User: The target is an HTH marR-type domain-containing protein.

Target sequence: MTPTEGPSPERSDTGHGPQPAAEARAAGEAGATGAATEGSDPGGGRRDDTVAAVVRQWQTVRPGLDTGPMEIIGRINRCAALLQQAEDAPLRRAGLSRPEFDLLGALRRTGHELTPGELARETFSSGAAVTKRLKQLTERGLVERRGDTRDRRVVHLRLTDAGRDLVDGILPVQLAYETTVLSGLDGSEQGELASLLGELLSQLEGRLGVPRT

Starting binder: SQLEKWLAKLKELSEELLDLLEDPDADEDDIDDAAAELSQYLWDVLENFDDDEEEFIEEAWNLYDFIQNIKSEAEYDELIKRLKSFIKYLENN

Here is the predicted structure of the unmutated complex.
């Protein structure tokens, strides 16, 4: 019997809360769905993306509304949703959720065993979420636990060979896809984007009190 | 129920560790053994727990994580405080 995730995991496990929030934000802008299906053809001489269409619809209905934040936040949310959609297919073939893959990735990138507490901190996950996902990954033979030789209180987690091979097989494919997606921006533009998003992320983590155990 | 069995055992192990920590004559090896037993059981419960009981999971995790990070006797006063709080939580459950 797998332990169930805490009744209220930190709500990070569905990652796409912004997509439902974007739809809730868009509840007053029914055109968002139409704009998404329209495929906004920017190659057609600046015909914009779906966010530009949503902004214009709001400006028509509410001419005095400051929709500037939608141009930034709407695009962040839309990009994240589209990237998640594209990258989830390999994970589904492997039988992994994104949070499970993130746990495997944390074990892979640190290069050594982690305790469950360290893993929760590395992945910004609640302890309940980590324990539930670890049980499933362990049952699949992707992670193993080891008691500490000198401290019987401590459990160490590590990737098995299968877990390592799975991460090493998926991650380069994801990065190659992301490189292709970014190729429309030159290196200077990519660097600027990374810097601006990093500043925004730092501000959000500070203001929202990113959970740590 | 399985939850009732877990709560009863957690209370027992927590009380055993607390008694040792408050005994000035307690052998350090006995304290280490009791802490290890509680820690291992906390992890087993967390690993197998169905998640409708978010408050319980969070309380158990907080104690487990604290025990994992103890480096020396300097942290025993805080451990005593946390054990008393956890036992009280279990009694009110």
């Amino acid at each position: 019997m797998t332990p169930t995730e805490g009744p209220s995991p930190e709500r990070s496990d569905t990652g796409h809360g912004p997509q439902p929030a974007a739809e809730a934000r868009a509840a007053g802008e029914a055109g968002a769905t139409g704009a998404a299906t329209e495929g906004s053809d920017p190659g057609g001489g600046r015909r914009d993306d779906t966010v530009a269409a949503v902004v214009r619809q709001w400006q028509t209905v509410r001419p005095g509304l400051d929709t500037g934040p939608m141009e930034i936040i709407g695009r962040i949310n839309r990009c994240a949703a589209l990237l998640q959609q594209a990258e989830d297919a390999p994970l589904r073939r492997a039988g992994l959720s994104r949070p499970e893959f993130d746990l495997l990735g944390a074990l892979r990138r640190t290069g050594h065993e982690l305790t469950p507490g360290e893993l929760a901190r590395e992945t910004f996950s609640s302890g309940a979420a980590v324990t539930k996902r670890l049980k499933q990954l362990t049952e699949r033979g992707l992670v193993e636990r080891r008691g500490d030789t000198r401290d019987r209180r401590v459990v160490h987690l590590r990737l098995t060979d299968a877990g390592r091979d799975l991460v090493d097989g998926i991650l380069p494919v994801q990065l190659a896809y992301e490189t292709t997606v970014l190729s429309g921006l030159d290196g200077s533009e990519q660097g600027e984007l990374a810097s601006l998003l990093g500043e925004l992320l730092s501000q959000l983590e500070g203001r929202l009190g990113v959970p740590r155990t | 129920s399985q939850l009732e069995k877990w709560l009863a055992k957690l209370k027992e192990l927590s009380e055993e560790l607390l008694d040792l920590l408050e005994d000035p004559d307690a052998d350090e090896d006995d304290i280490d053994d009791a802490a290890a037993e509680l820690s291992q059981y906390l992890w087993d419960v967390l690993e197998n727990f169905d998640d409708d009981e978010e408050e319980f999971i969070e309380e158990a995790w907080n104690l487990y994580d604290f025990i994992q990070n103890i480096k020396s006797e300097a942290e025993y006063d805080e451990l005593i405080k946390r054990l008393k709080s956890f036992i009280k939580y279990l009694e009110n459950n």

All structures and outcomes here come from a prediction model rather than measurement, and real binding may differ.

In the first step, is the W61F variant predicted to be the better binder?

Advisor: Yes, it is predicted to be better, and it becomes the incumbent. In binder helix 3, Phe61 meets the target's Pro116, Gly117, Ala120 and Gly127, just as tryptophan does. The smaller ring may seat the helix better: the pose shifts and binder Glu58 gains a hydrogen bond to the target's Gly127 backbone, though binder Gln68 loses one to target Arg153.

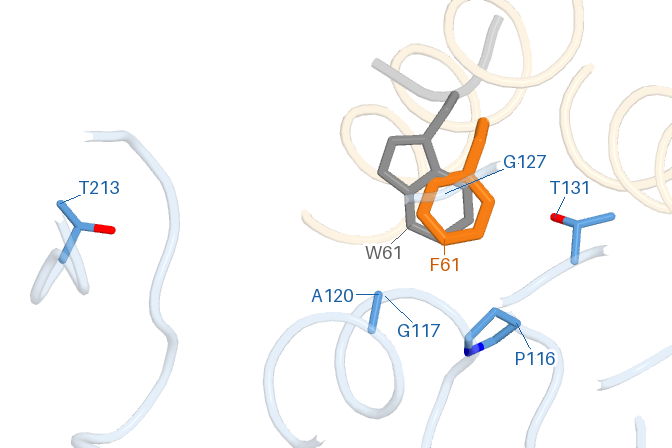
W61F, with the old side chain gray, the new one orange, and target residues including Pro116, Gly117, Ala120 and Gly127 blue. Only one of the repeated predictions is pictured each time, with dashes for its possible hydrogen bonds; a bond that most other predictions lack is treated as absent in the text.

User: Is D51S likely to strengthen binding?

Advisor: No, it is probably neutral, so the incumbent stays. Asp51, in a binder loop, rests against target Lys132, while serine finds no lasting partner. That contact seems to add little.

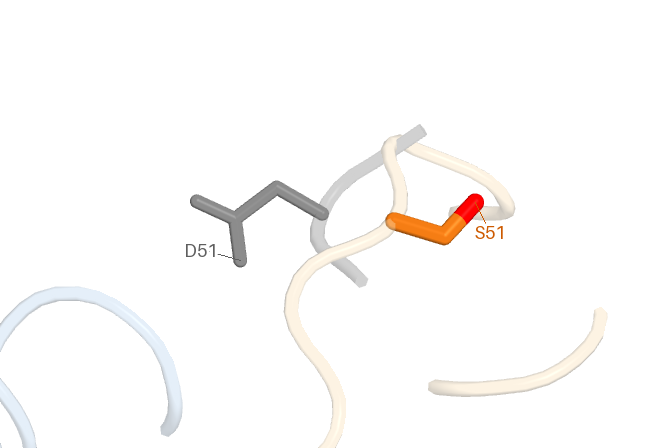
D51S, with the old binder laid onto the new pose and no target residue near enough to draw.

User: Is F61D worth pursuing for binding?

Advisor: No, it is predicted to bind far worse. The binder can no longer be placed reliably. A likely reason is that a short, charged side chain cannot cover the largely nonpolar patch around target Pro116 and Ala120.

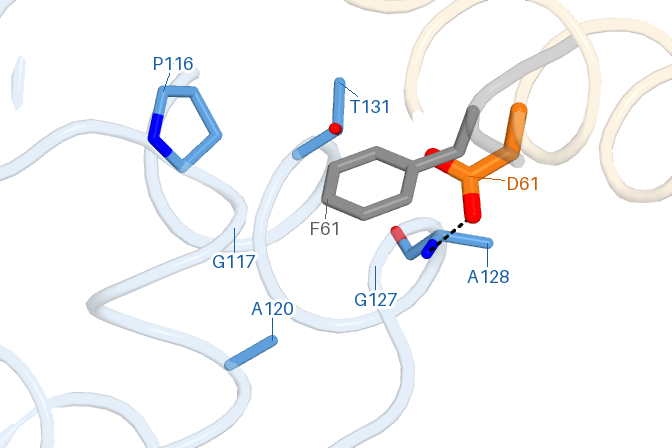
F61D beside target Pro116, Gly117, Ala120 and Gly127.

User: Is the F61L variant a stronger binder than the incumbent?

Advisor: No, it is modelled as much weaker. Leucine keeps the position hydrophobic, yet no dependable arrangement of the complex emerges. Being nonpolar is apparently not enough to replace the ring.

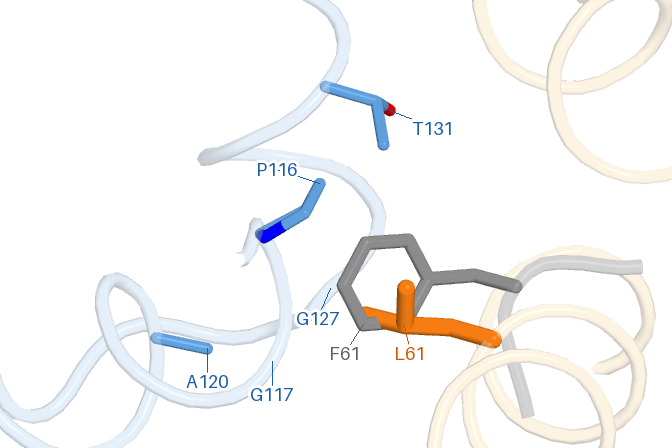
F61L with target Pro116, Gly117, Ala120 and Gly127.

User: Is Q68W predicted to give the better binder?

Advisor: No, the prediction is far worse. Gln68, in binder helix 3, touches target Val154 and hydrogen-bonds to the Val155 backbone. Tryptophan lies against target Thr115 and Val154 but forfeits that bond. Binder Tyr64 picks up a bond to the same backbone, while binder Ile70 loses its own to target Arg153, suggesting that the bulk upsets a close fit.

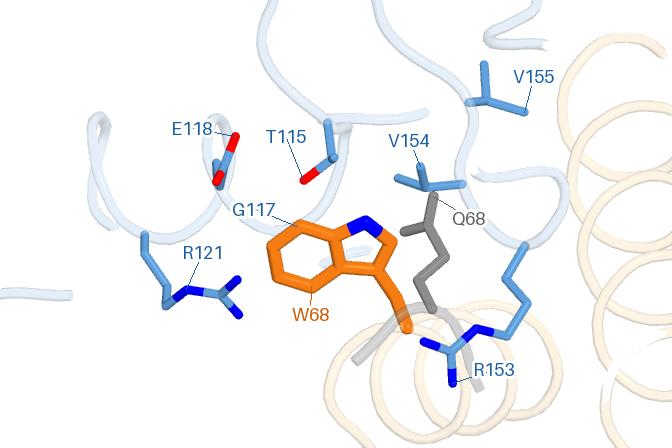
Q68W among target Thr115, Arg153, Val154 and Val155.

User: Is A36E likely to tighten binding?

Advisor: No, it probably weakens it. Ala36, in binder helix 2, sits against target Arg152. Glutamate adds a salt bridge there and reaches target Arg153, but the pose moves and binder Glu47 no longer lies against target Arg145. The ion pair may not repay the cost of fitting a longer side chain.

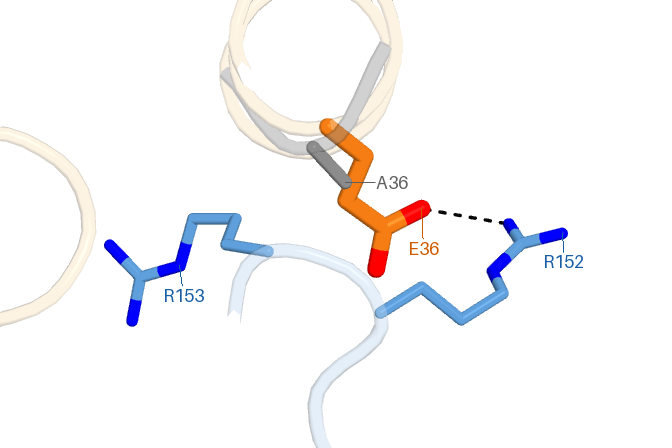
A36E next to target Arg152 and Arg153.

User: Is the S39Y variant worth pursuing?

Advisor: No, its expected binding is much worse. Ser39, in binder helix 2, touches target Arg153 and hydrogen-bonds to its backbone. Tyrosine does the same and adds target Val154, but the binder shifts, and its Trp43, Asp44 and Glu47 lose contacts with target Arg145. The ring plausibly levers the helix out of place.

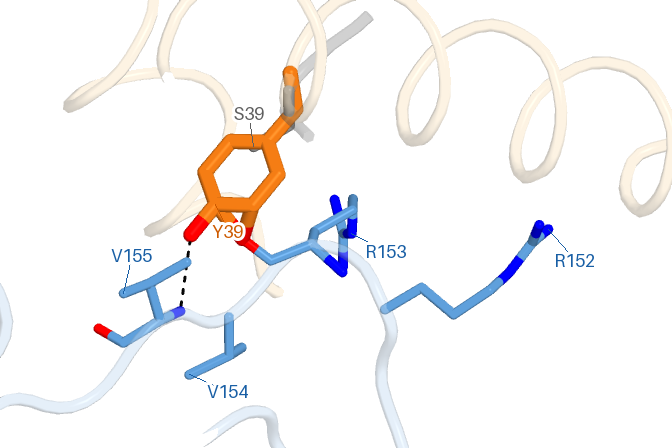
S39Y along the target stretch from Arg152 to Val155.

User: Does F61M make a stronger binder than the incumbent?

Advisor: No, a far weaker one is predicted. With methionine there is no trustworthy pose from which to read contacts. Taken with leucine and aspartate, this suggests that the surface around target Gly117 and Gly127 wants a flat aromatic ring.

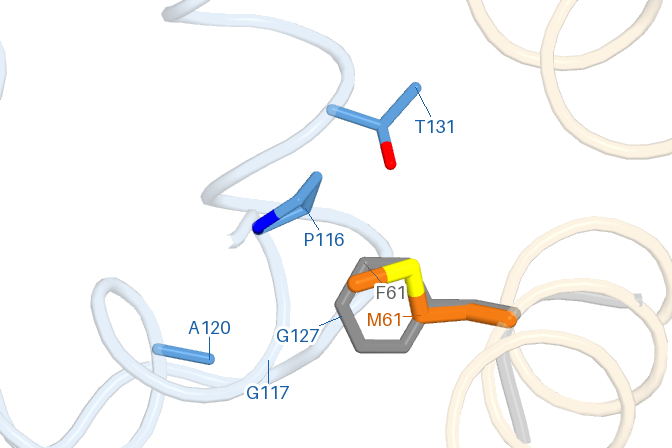
F61M near target Pro116, Gly117, Ala120 and Gly127.

User: Is the D51E variant predicted to be the better binder here?

Advisor: No, it is predicted to be comparable and is not kept. Glutamate preserves the binder loop's charge but not its steady contact with target Lys132, and binder Trp43 and Asp44 lose contact with target Arg145. As with serine, the position appears tolerant.

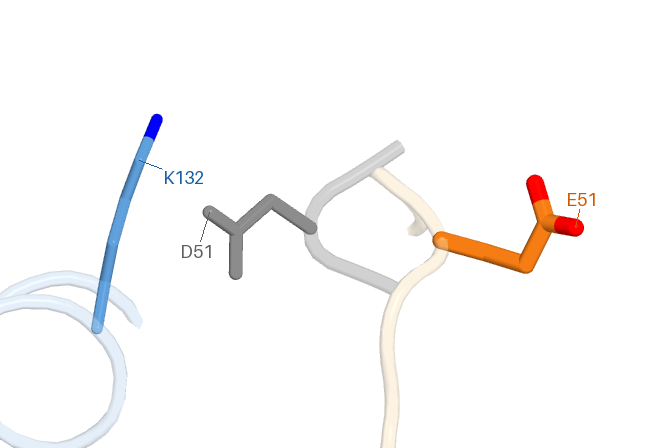
D51E with target Lys132.

User: Is I57M likely to strengthen binding?

Advisor: No, this substitution is probably neutral, so Ile57 stays in binder helix 3. Either side chain lies against target Ala128 and Thr131. Binder Asp52 gains a salt bridge to target Lys132 while binder Asp44 loses its bridge to target Arg145, changes that may offset each other.

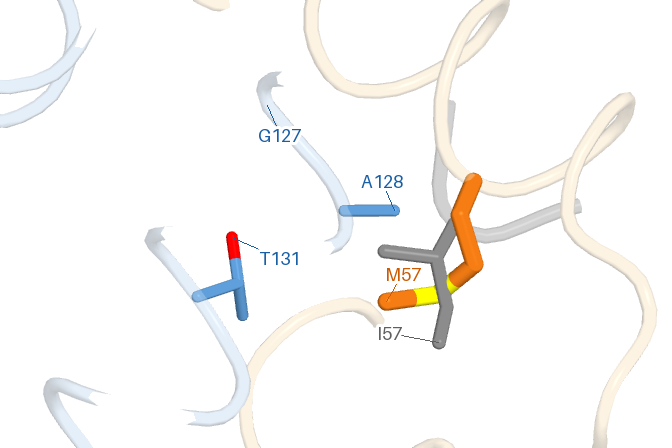
I57M beside target Gly127, Ala128 and Thr131.

User: Is Q40Y worth pursuing for binding?

Advisor: No, it is computed to bind worse. Gln40, in binder helix 2, hydrogen-bonds to the backbone of target Arg152, whereas tyrosine only grazes that residue and target Arg145. The ring seems to offer little in return for the lost bond.

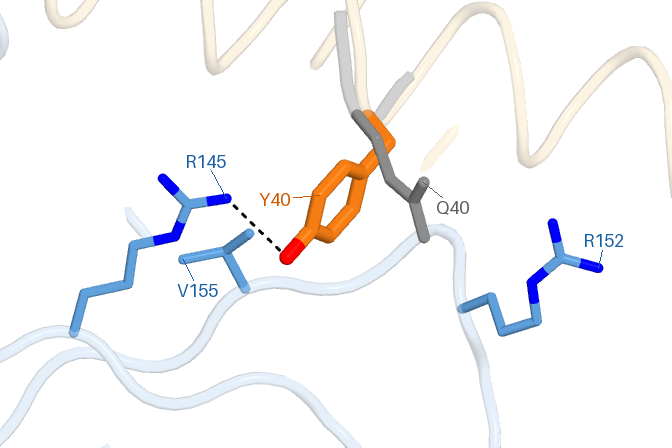
Q40Y with target Arg145, Arg152 and Val155.

User: Is the E47M variant stronger than the incumbent?

Advisor: Yes, it is modelled as stronger, and E47M joins W61F in the incumbent. Glu47, in binder helix 2, forms a salt bridge with target Arg145; methionine instead leans on target Lys135. The pose adjusts, bringing binder Glu54 against target Ala128 and parting binder Trp43 from target Leu134. Methionine may suit the lysine's hydrocarbon stem, while binder Asp44 still pairs with the arginine.

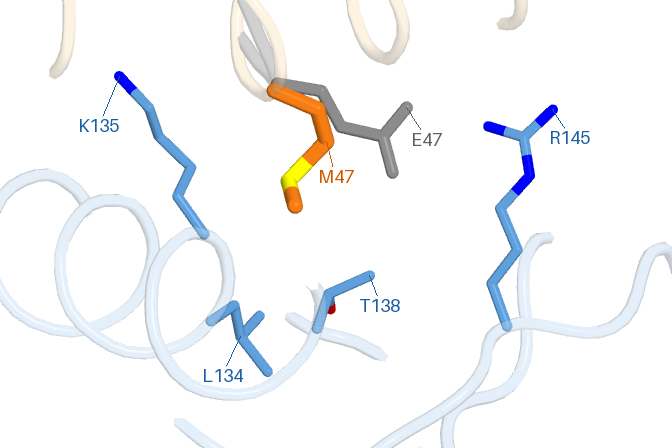
E47M among target Leu134, Lys135, Thr138 and Arg145.

User: Is E58I predicted to improve on that design?

Advisor: No, it is predicted to be worse. Glu58, in binder helix 3, hydrogen-bonds to target Ser126 and the backbone of Gly127 and Ala128. Isoleucine's side chain cannot form such bonds and merely brushes target Ala128, which probably outweighs the contacts gained along binder helix 2.

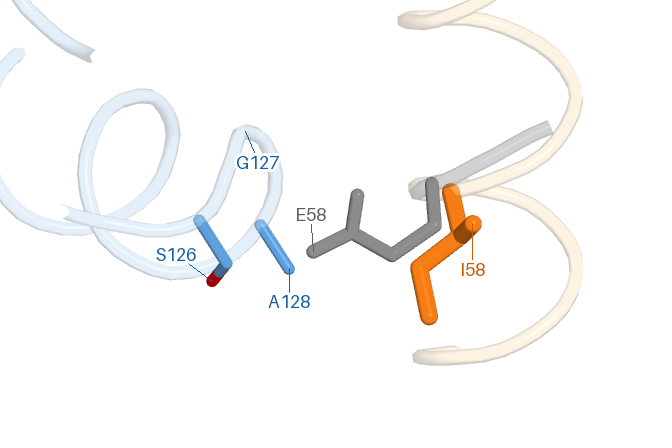
E58I near target Ser126, Gly127 and Ala128.

User: Is W43Y likely to strengthen binding?

Advisor: No, this step probably makes no difference, and Trp43 stays in binder helix 2. Tyrosine keeps the contacts with target Pro116, Arg145 and Val155 but misses Leu157. A smaller aromatic ring apparently covers what matters.

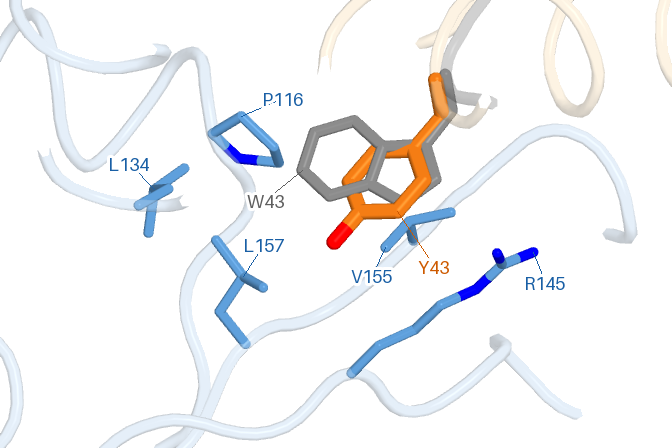
W43Y with target Pro116, Arg145, Val155 and Leu157.

User: Is the D65K variant worth pursuing?

Advisor: No, it is expected to bind worse. Asp65, in binder helix 3, forms a salt bridge with target Arg121, while lysine touches target Gly117 instead. Trading an ion pair for a like charge near the arginine is the probable cost.

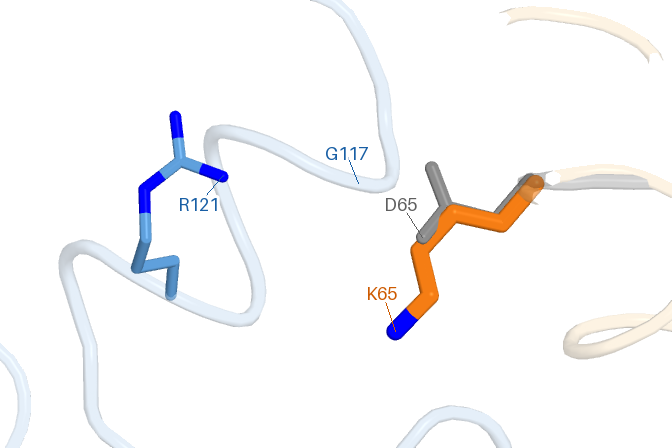
D65K beside target Gly117 and Arg121.

User: Does Y64F give a stronger binder than the incumbent?

Advisor: Yes, the prediction is stronger, and the substitution is carried forward. In binder helix 3, Tyr64 contacts target Pro116, and phenylalanine reaches target Val155 as well. Removing the hydroxyl may let the ring settle between these nonpolar residues. Binder Gln40 also gains a hydrogen bond to target Arg145, and binder Trp43 regains target Leu134.

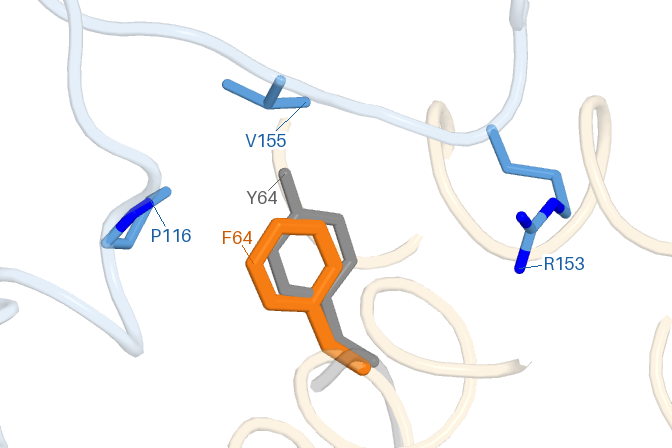
Y64F with target Pro116, Arg153 and Val155.

User: Is the F49I variant predicted to be the better binder?

Advisor: No, it is predicted to be comparable, so the incumbent stands. This binder loop residue hydrogen-bonds to target Lys135 through its own backbone, before and after the change, which may be why the side chain matters little.

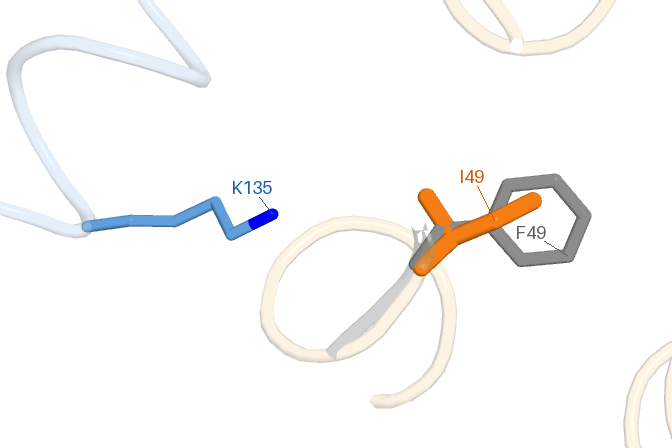
F49I next to target Lys135.

User: Is D65W likely to strengthen binding?

Advisor: No, it probably weakens it. Tryptophan gives up the salt bridge to target Arg121 and only skims target Gly117 and Thr213, while binder Gln68 loses a bond to the target's Arg153 backbone. Like the lysine result, this points to a preference for negative charge here.

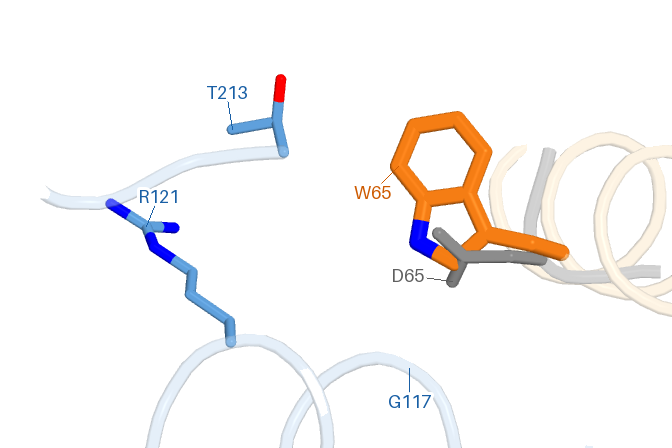
D65W near target Gly117, Arg121 and Thr213.

User: Which design ranks best overall?

Advisor: The one combining W61F, E47M and Y64F. It is predicted to bind far better than the start, with a confidently modelled interface.

Its sequence: SQLEKWLAKLKELSEELLDLLEDPDADEDDIDDAAAELSQYLWDVLMNFDDDEEEFIEEAFNLFDFIQNIKSEAEYDELIKRLKSFIKYLENN

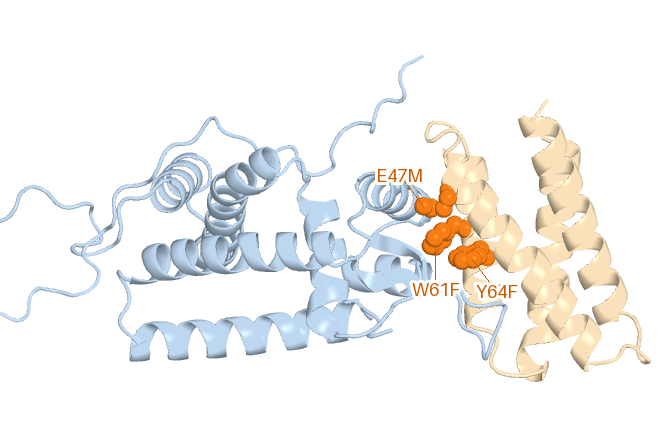
The whole final complex, with the target pale blue, the binder pale orange, and binder Met47, Phe61 and Phe64 as orange spheres.

User: What does this target want from a binder?

Advisor: The predictions favor an aromatic center on binder helices 2 and 3, gathered around target Pro116. Phenylalanine is the best residue tried at binder position 61 and beats tyrosine at 64, while tryptophan or tyrosine serves at 43. At 47, methionine facing target Lys135 is preferred to glutamate.

Around that center, they favor polar side chains with specific partners: binder Gln40 and Gln68 for the backbone of the target's Arg152 to Val155 loop, binder Glu58 for target Ser126 to Ala128, and binder Asp65 for target Arg121. Small residues suit binder positions 36 and 39, and positions 49, 51 and 57 tolerate the substitutions tried.

The predictions argue against a nonaromatic residue at 61, bulky rings at 39, 40 or 68, and giving up the acidic side chains at 58 and 65.